# Sequence changes in a minibinder against a DUF2703 domain-containing protein

Target, a DUF2703 domain-containing protein: MEKIQFLFIEECPSTEQTWNDLLDCLNILGITIQPERIAIQDDFEAEFHCFQGSPSIKVDGVDLWKRDQAEFHMGYRSYTTPDGLSDRPTQEMLTDQLKLHL

Starting binder and initial template: QKELKAFIEYLESLMEDFLEEYRREKKSLKRIFREFKEKSSQSGGGEPDSEDEEFIEFYASQFSKKFKELLKEIREAKALAQALAKQ

Predicted starting complex, target first:
């Protein structure tokens, strides 16, 4: 694990909570890598970063919840959580995914 | 194998340079449109309307489309180089 990127759209209401959850997960796991905040501003940037919707987290260039044949454009994504569909991952989901890259 | 790895790294660097150039050109385009509107407003005192915003977005999207096509070509070259490196 060398690089962590947090990708979002400025207007996304889930941005700051997801960012704070990411920081908390990294701290709990003892991961000292500083994540990069990447604001996606148009469809070209979405294509460049392989952006699957706001918010997203990538480790070493790969989305933690990578979807096969994803289309990349400005937009929001949904996460399937134990409590149903959500506009962001739970902290537990995020921790579990980060552990797979240790 | 070393030559292919170096070429892949070059293509990745080229992609980053491309993103930087895209951002620079987009910022310049937005500045030019803003200055044009300001000069037009001096004559009539009007604010930008929805038609002006649509024109700017359309022009930017055509610009964005061209950059996306070039990015796709660079990625295809990278994928081919990676496949050859496995042989």
């Amino acid at each position: 694990m060398e690089k962590i990127q947090f990708l979002f759209i400025e207007e996304c209401p889930s941005t700051e909570q997801t960012w704070n959850d990411l920081l908390d997960c990294l701290n709990i796991l003892g991961i000292t890598i500083q994540p990069e905040r990447i604001a996606i501003q148009d469809d070209f940037e979405a294509e460049f970063h392989c952006f699957q919707g706001s918010p997203s987290i990538k480790v070493d260039g790969v989305d933690l919840w990578k979807r096969d044949q994803a289309e990349f454009h400005m937009g929001y994504r949904s996460y399937t959580t134990p409590d149903g569909l959500s506009d962001r991952p739970t902290q537990e989901m995020l921790t579990d995914q980060l552990k797979l890259h240790l | 194998q070393k030559e292919l790895k170096a070429f892949i790294e070059y293509l990745e660097s080229l992609m980053e340079d491309f993103l930087e150039e895209y951002r620079r050109e987009k910022k310049s385009l937005k500045r030019i449109f803003r200055e044009f509107k300001e000069k037009s407003s001096q004559s009539g005192g009007g604010e930008p309307d929805s038609e002006d915003e649509e024109f700017i977005e359309f022009y930017a999207s055509q610009f964005s489309k061209k950059f996306k096509e070039l990015l796709k070509e660079i990625r295809e070259a990278k994928a081919l180089a990676q496949a050859l490196a496995k042989q």

All structures, and all gains, losses and neutral effects, were computed rather than measured.

(1) K26Y and S64A replaced binder Lys26, which formed a salt bridge with target Asp42, and Ser64, which grazed target Phe44. For this variant, predicted binding deteriorated. The binder could not be placed reliably. Loss of the charge pair with Asp42 may have contributed.

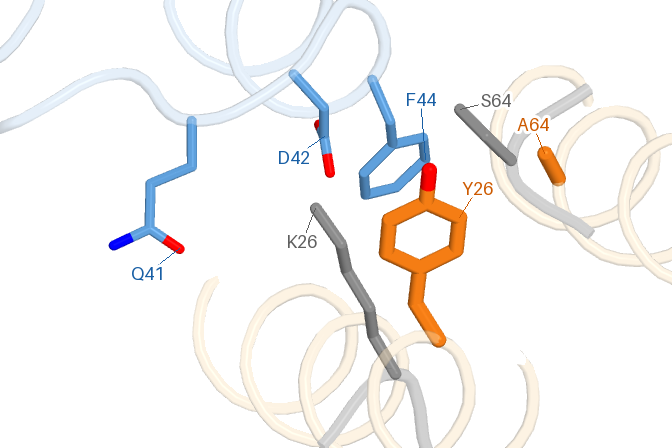
K26Y and S64A near target Gln41, Asp42 and Phe44, with old side chains gray, new ones orange and target residues blue. Each close-up shows one of several predicted models, with close polar atoms joined by dashes; the text follows the consensus of the predictions, so the two can differ.

(2) Y22F, R23Q and F67Y altered three binder residues. Tyr22 had hydrogen-bonded to target Asp42, Arg23 had paired with target Glu45, and both Tyr22 and Phe67 had rested against target Phe44. With these changes, the binder likely ranked below the template. No dependable complex emerged. One possible cause was removal of the tyrosine hydroxyl, a natural hydrogen-bond donor to a carboxylate.

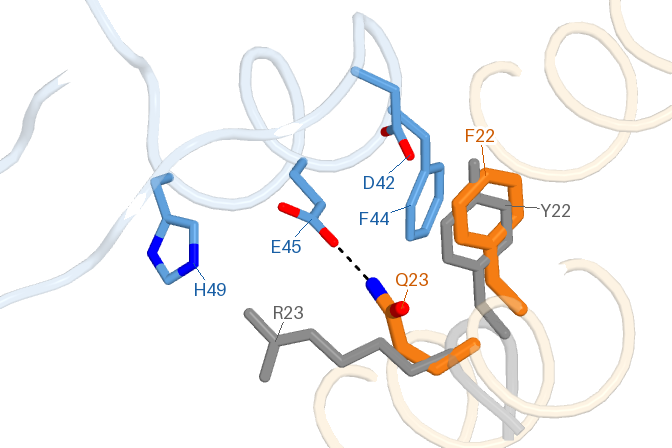
Y22F and R23Q near target Asp42, Phe44 and Glu45.

(3) Y22T, S64I and K68W replaced binder Tyr22, Ser64 and Lys68. All three bordered target Phe44, Ser64 only marginally; Tyr22 also engaged target Asp42, and Lys68 target Glu47. Once these changes were made, the binder was expected to grip far more loosely than the template. Its position was uncertain, but the β-branched threonine and isoleucine may have suited the helices poorly.

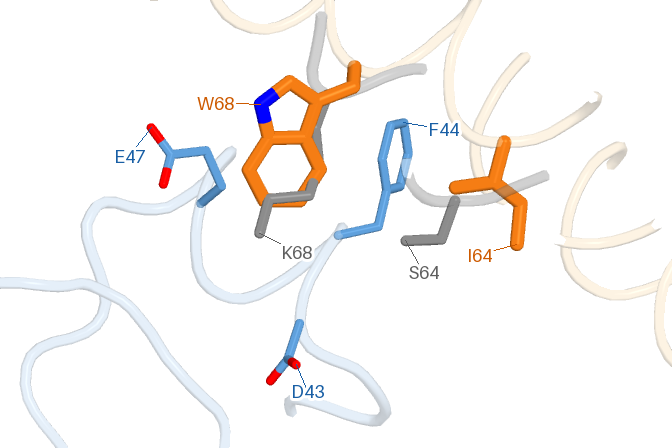
K68W and S64I near target Asp43, Phe44 and Glu47.

(4) E16M, K68N and L71E replaced binder Glu16, which brushed target Phe48, and Lys68 and Leu71, which lay against target Phe44 and Glu47. Leu71 also reached Phe48. This variant was predicted to bind worse. No reliable contacts could be assigned, although a carboxylate would plausibly be unfavorable between two aromatic rings and a glutamate.

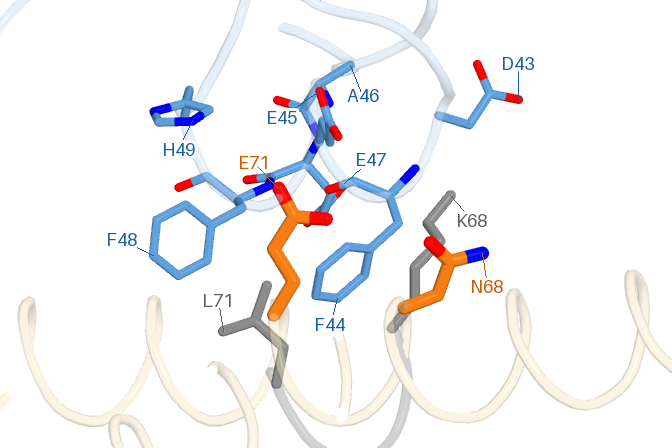
K68N and L71E overlaid on the template's pose, near target Phe44, Glu47 and Phe48.

(5) K26P and K68F removed the binder lysine paired with target Asp42 and the one lying along target Phe44 and Glu47. When they were introduced, computed affinity fell. The binding geometry was unresolved. Proline may have both distorted the first helix and cost a salt bridge.

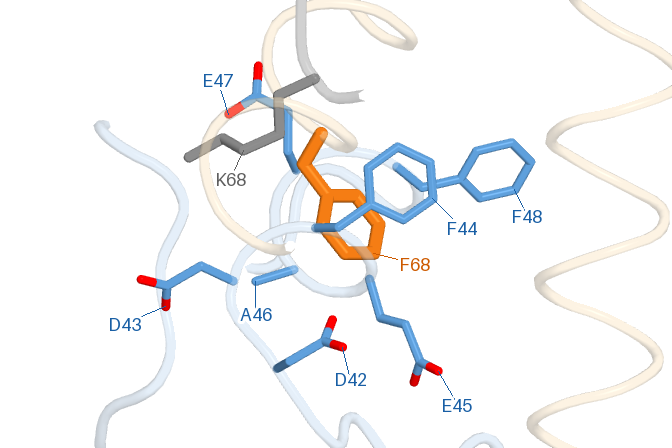
K68F overlaid on the template's pose, near target Asp43, Phe44 and Glu47.

(6) S28K and R75M replaced binder Ser28, which had no persistent target contact, and Arg75. The arginine had formed a salt bridge with target Glu47, leaned on target Phe48 and hydrogen-bonded to the backbone of both. The changes helped predicted binding, and this variant became the template. Met75 rested against Glu47, Lys28 found no lasting partner, and binder Lys68 and Lys72 gained salt bridges with target Glu71. These new pairs may have offset the lost arginine contacts, though neither change was tested alone.

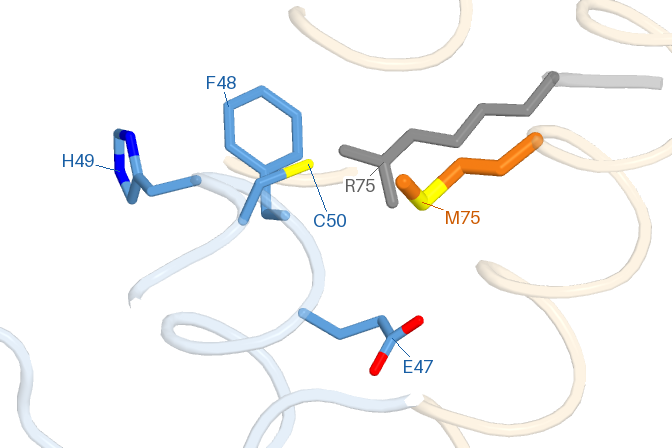
R75M near target Glu47, Phe48, His49 and Cys50.

(7) F18T, K26R and S64Q were made in the new template, where binder Phe18 contacted target Phe44, while Lys26 and Ser64 held target Asp42 by a salt bridge and a hydrogen bond, respectively. For this variant, modelled binding improved, and all three changes were carried forward. Arg26 bridged target Asp42 and Glu45 and hydrogen-bonded to target Gln41. Thr18 stayed against Phe44, and Gln64 met target Asp43. Arginine's broad guanidinium group can serve several partners, perhaps compensating for contacts lost by binder Lys68 with target Glu71 and by Met75 with target Glu47.

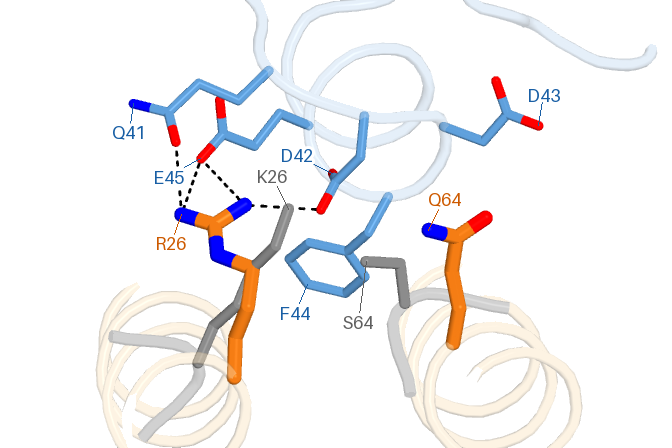
K26R and S64Q near target Gln41, Asp42, Asp43 and Glu45.

(8) T18I, K68R and M75F were combined. Binder Thr18 had contacted target Phe44, Lys68 had lain along target Glu47 and hydrogen-bonded to the backbone of target Phe72, and Met75 had skimmed target Glu47 and Cys50. With these changes, the binder likely ranked below the template. Arg68 formed a salt bridge with Glu47, but binder Lys72 lost its contacts with target Glu47 and Glu71. Ile18 and Phe75 hardly reached the target, so the new charge pair apparently did not repay the losses.

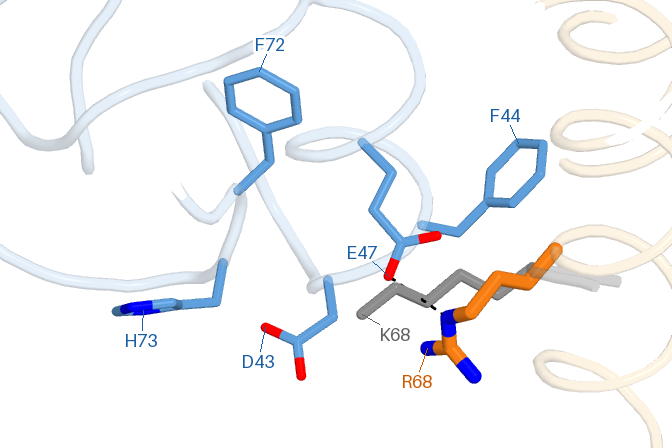
K68R near target Phe44, Glu47 and Phe72.

(9) K68I and K72R replaced two binder lysines adjoining target Glu47. Lys68 also bonded to the backbone of target Phe72, and Lys72 paired with target Glu71. This variant was predicted to bind better and became the template. Ile68 fitted against target Asp43, Phe44 and Glu47, while Arg72 lay along Glu47 and formed a salt bridge with it. The pair seemed to divide the work, with a nonpolar side chain covering the aromatic ring and a cation one helical turn away meeting the carboxylate.

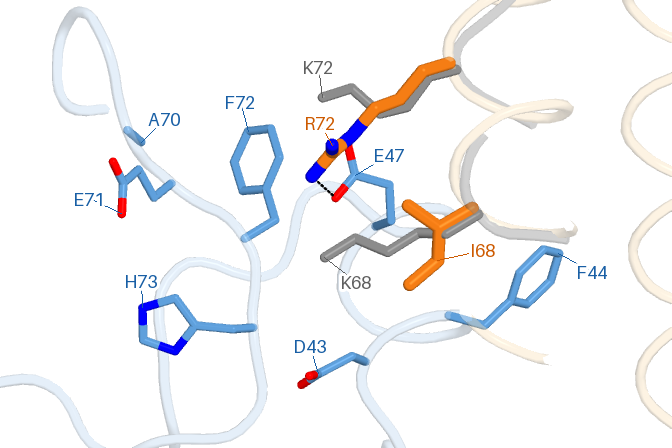
K68I and K72R near target Asp43, Phe44, Glu47 and Glu71.

(10) L71V, R72A and M75N altered the binder's second helix. Leu71 had nestled among target Phe44, Glu47 and Phe48, Arg72 had paired with Glu47, and Met75 had made only glancing contacts. Once these changes were made, the modelled grip was far looser than the template's. Val71 kept the same neighbors, Ala72 touched Glu47 without a salt bridge, and Asn75 hydrogen-bonded to its backbone. Binder Leu19 lost contact with Phe44. Thinner hydrophobic cover and the missing charge were plausible causes.

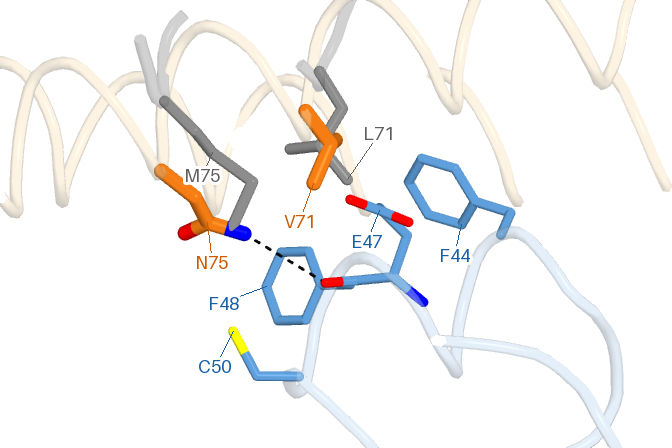
L71V and M75N near target Phe44, Glu47, Phe48 and Cys50.

(11) R23Q, I68A and L71R replaced binder Arg23, the partner of target Glu45, and Ile68 and Leu71, which both covered target Phe44 and Glu47. When they were introduced, predicted affinity fell sharply. Arg71 stayed against Phe44 and gained a salt bridge with Glu47, but Ala68 had no stable contact and Gln23 scarcely reached Glu45. Binder Thr18, Leu19 and Arg72 also lost packing. The added charge pair probably could not replace the nonpolar cluster around Phe44.

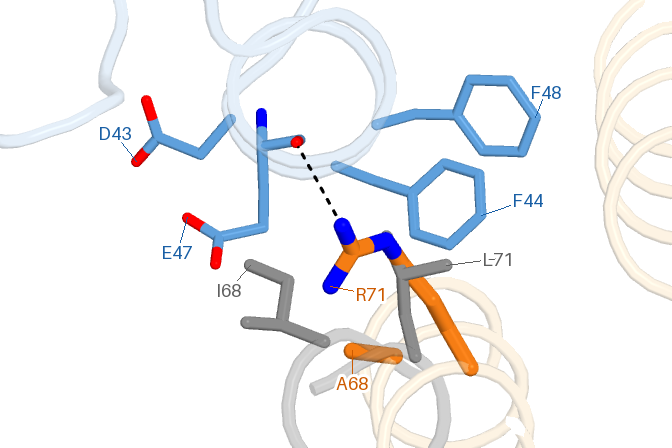
L71R and I68A near target Asp43, Phe44, Glu47 and Phe48.

(12) Y22R, R26K and R72K replaced binder Tyr22, which engaged target Asp42 and Phe44; Arg26, which spanned target Gln41, Asp42 and Glu45; and Arg72, which paired with target Glu47. The changes hurt computed binding severely. The binder shifted: Arg22 bridged Asp42 and Glu45 and touched Phe44, Lys26 kept only Asp42, and Lys72 disengaged. Binder Arg23 reached target Ala39 and Gln41, but Thr18, Leu19 and Phe67 all left Phe44, suggesting that the new polar contacts came at the expense of more valuable packing.

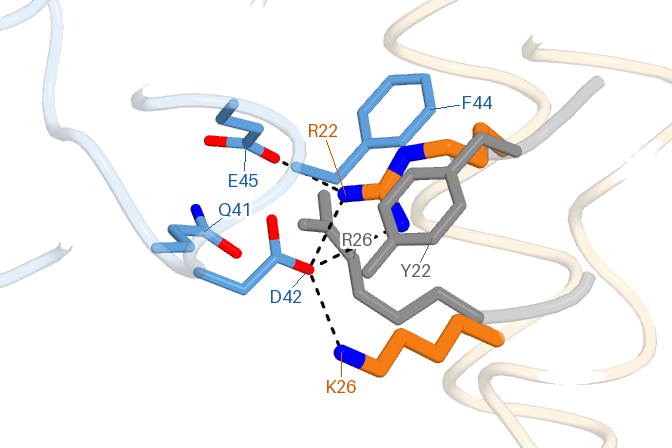
Y22R and R26K near target Gln41, Asp42, Phe44 and Glu45.

(13) E16W, F67I and R72K replaced binder Glu16, at the fringe of target Phe48; Phe67, against target Phe44; and Arg72, paired with target Glu47. For this variant, predicted binding deteriorated greatly. No trustworthy arrangement was obtained, so contacts could not explain the decline.

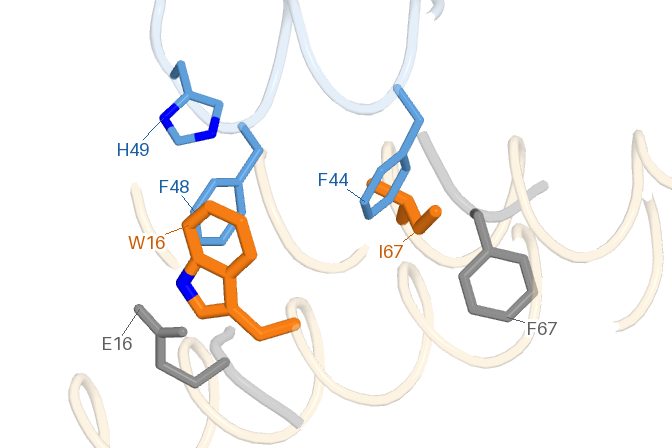
F67I and E16W overlaid on the template's pose, near target Phe44, Phe48 and His49.

(14) Y22F, Q42A and F67Y were combined. Binder Tyr22 and Phe67 had flanked target Phe44, with Tyr22 also hydrogen-bonded to target Asp42; binder Gln42 had no regular target contact. With these changes, the binder likely ranked far below the template. Both new rings preserved the packing, and binder Arg72 gained a contact with target Glu71. Phe22, however, could not make the hydrogen bond, and that loss was the most evident candidate cause.

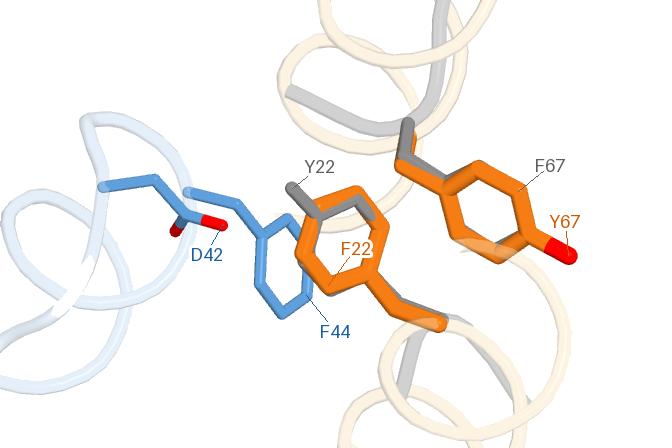
Y22F and F67Y near target Asp42 and Phe44.

(15) Y22D and R26Y replaced two binder residues holding target Asp42, with Arg26 also paired to target Glu45. Once they were made, the binder was expected to grip much more loosely than the template. It adopted no well-defined position. Adding a negative charge and removing a positive one beside two target carboxylates probably turned attraction into repulsion.

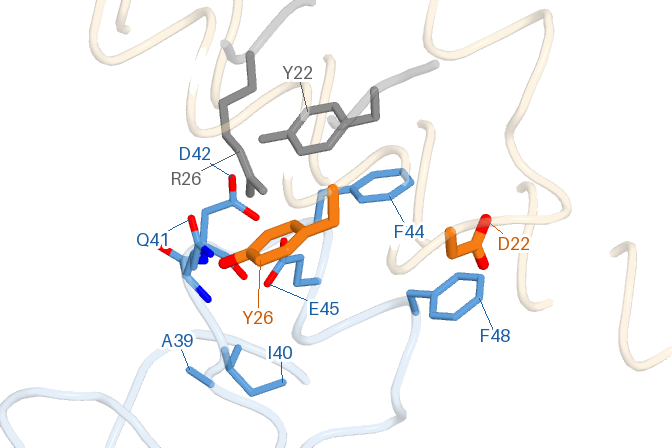
R26Y and Y22D overlaid on the template's pose, near target Gln41, Asp42, Phe44 and Glu45.

(16) Y22F and L29I replaced binder Tyr22, the hydrogen-bond partner of target Asp42, and Leu29, which made no sustained target contact. This variant was predicted to bind far worse. Phe22 still rested on target Asp42 and Phe44, and Ile29 remained unengaged. Although an effect of L29I could not be excluded, this was the clearest indication that the tyrosine hydroxyl mattered.

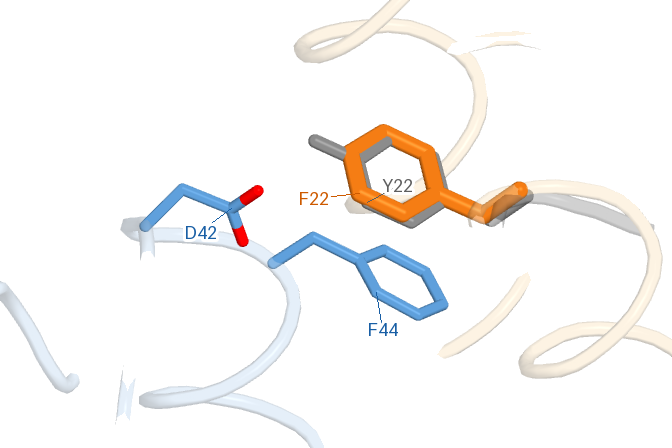
Y22F near target Asp42 and Phe44.

(17) L19F, Y22E and R72K replaced binder Leu19, which contacted target Phe44 and Phe48, along with Tyr22 and Arg72, the partners of target Asp42 and Glu47. When they were introduced, computed affinity fell steeply. The complex could not be modelled with confidence. Glu22 may have repelled Asp42, and Phe19 may have crowded the target's rings.

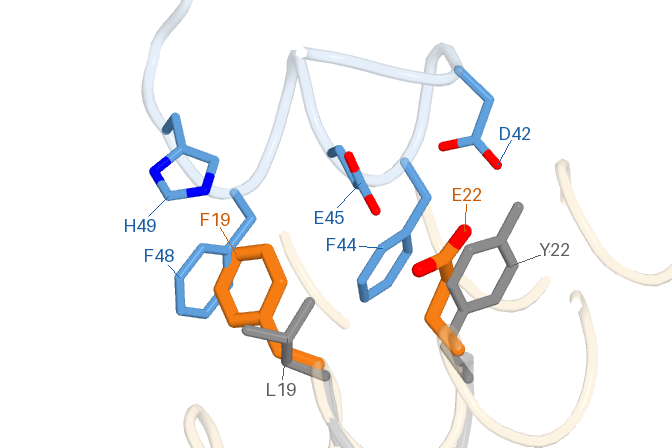
L19F and Y22E overlaid on the template's pose, near target Asp42, Phe44 and Phe48.

(18) T18L, R23Q and F67Y replaced binder Thr18 and Phe67, both against target Phe44, and Arg23, paired with target Glu45. The changes helped predicted binding and were retained. Leu18 and Tyr67 contacted Phe44, and Gln23 hydrogen-bonded to Glu45, while binder Arg72 lost its packing against target Glu47 but kept the salt bridge. Leucine, more hydrophobic and helix-favoring than threonine, may have contributed. The result also suggested that the declines in variants 2 and 14 owed more to Y22F than to R23Q or F67Y.

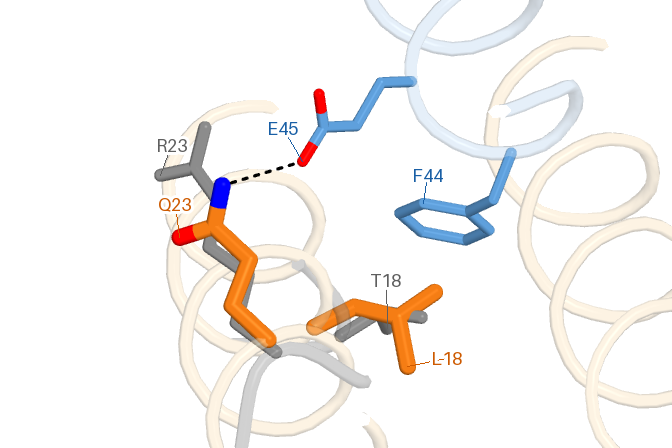
T18L and R23Q near target Phe44 and Glu45.

Variant 18 was the best design overall, with a confidently modelled interface and far better predicted binding than the start. Its net changes were F18L, R23Q, K26R, S28K, S64Q, F67Y, K68I, K72R and R75M.

Final binder: QKELKAFIEYLESLMEDLLEEYQRERKKLKRIFREFKEKSSQSGGGEPDSEDEEFIEFYASQFQKKYIELLREIMEAKALAQALAKQ

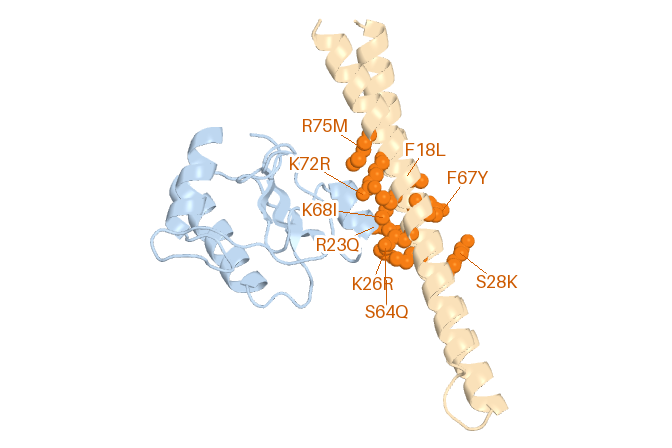
The final complex, with the target pale blue, the binder pale orange and side chains differing from the start as orange spheres.

The predictions favored a hydrophobic face, spread across two helices, around target Phe44 and Phe48. Binder Leu19 and Leu71 contacted both rings. Aliphatic Leu18 and Ile68 and aromatic Tyr22 and Tyr67 surrounded Phe44, while Met15 and Met75 covered Phe48. For the neighboring acidic residues, the predictions favored hydrogen-bond donors and cations: tyrosine at binder position 22 for target Asp42, arginine at 26 for target Asp42 and Glu45, and arginine at 72 for target Glu47. Neutral glutamines sufficed at binder positions 23 and 64, bonding to Glu45 and Asp42, respectively.

Every variant that replaced binder Tyr22, even with phenylalanine, was predicted to bind worse. The predictions also disfavored variants that shortened or charged Leu71, trimmed Ile68 to alanine, gave up Arg26 or Arg72, put proline in the first helix, or faced the target's carboxylates with another acid. Because changes always came in groups, these preferences remained inferences, best supported for Tyr22.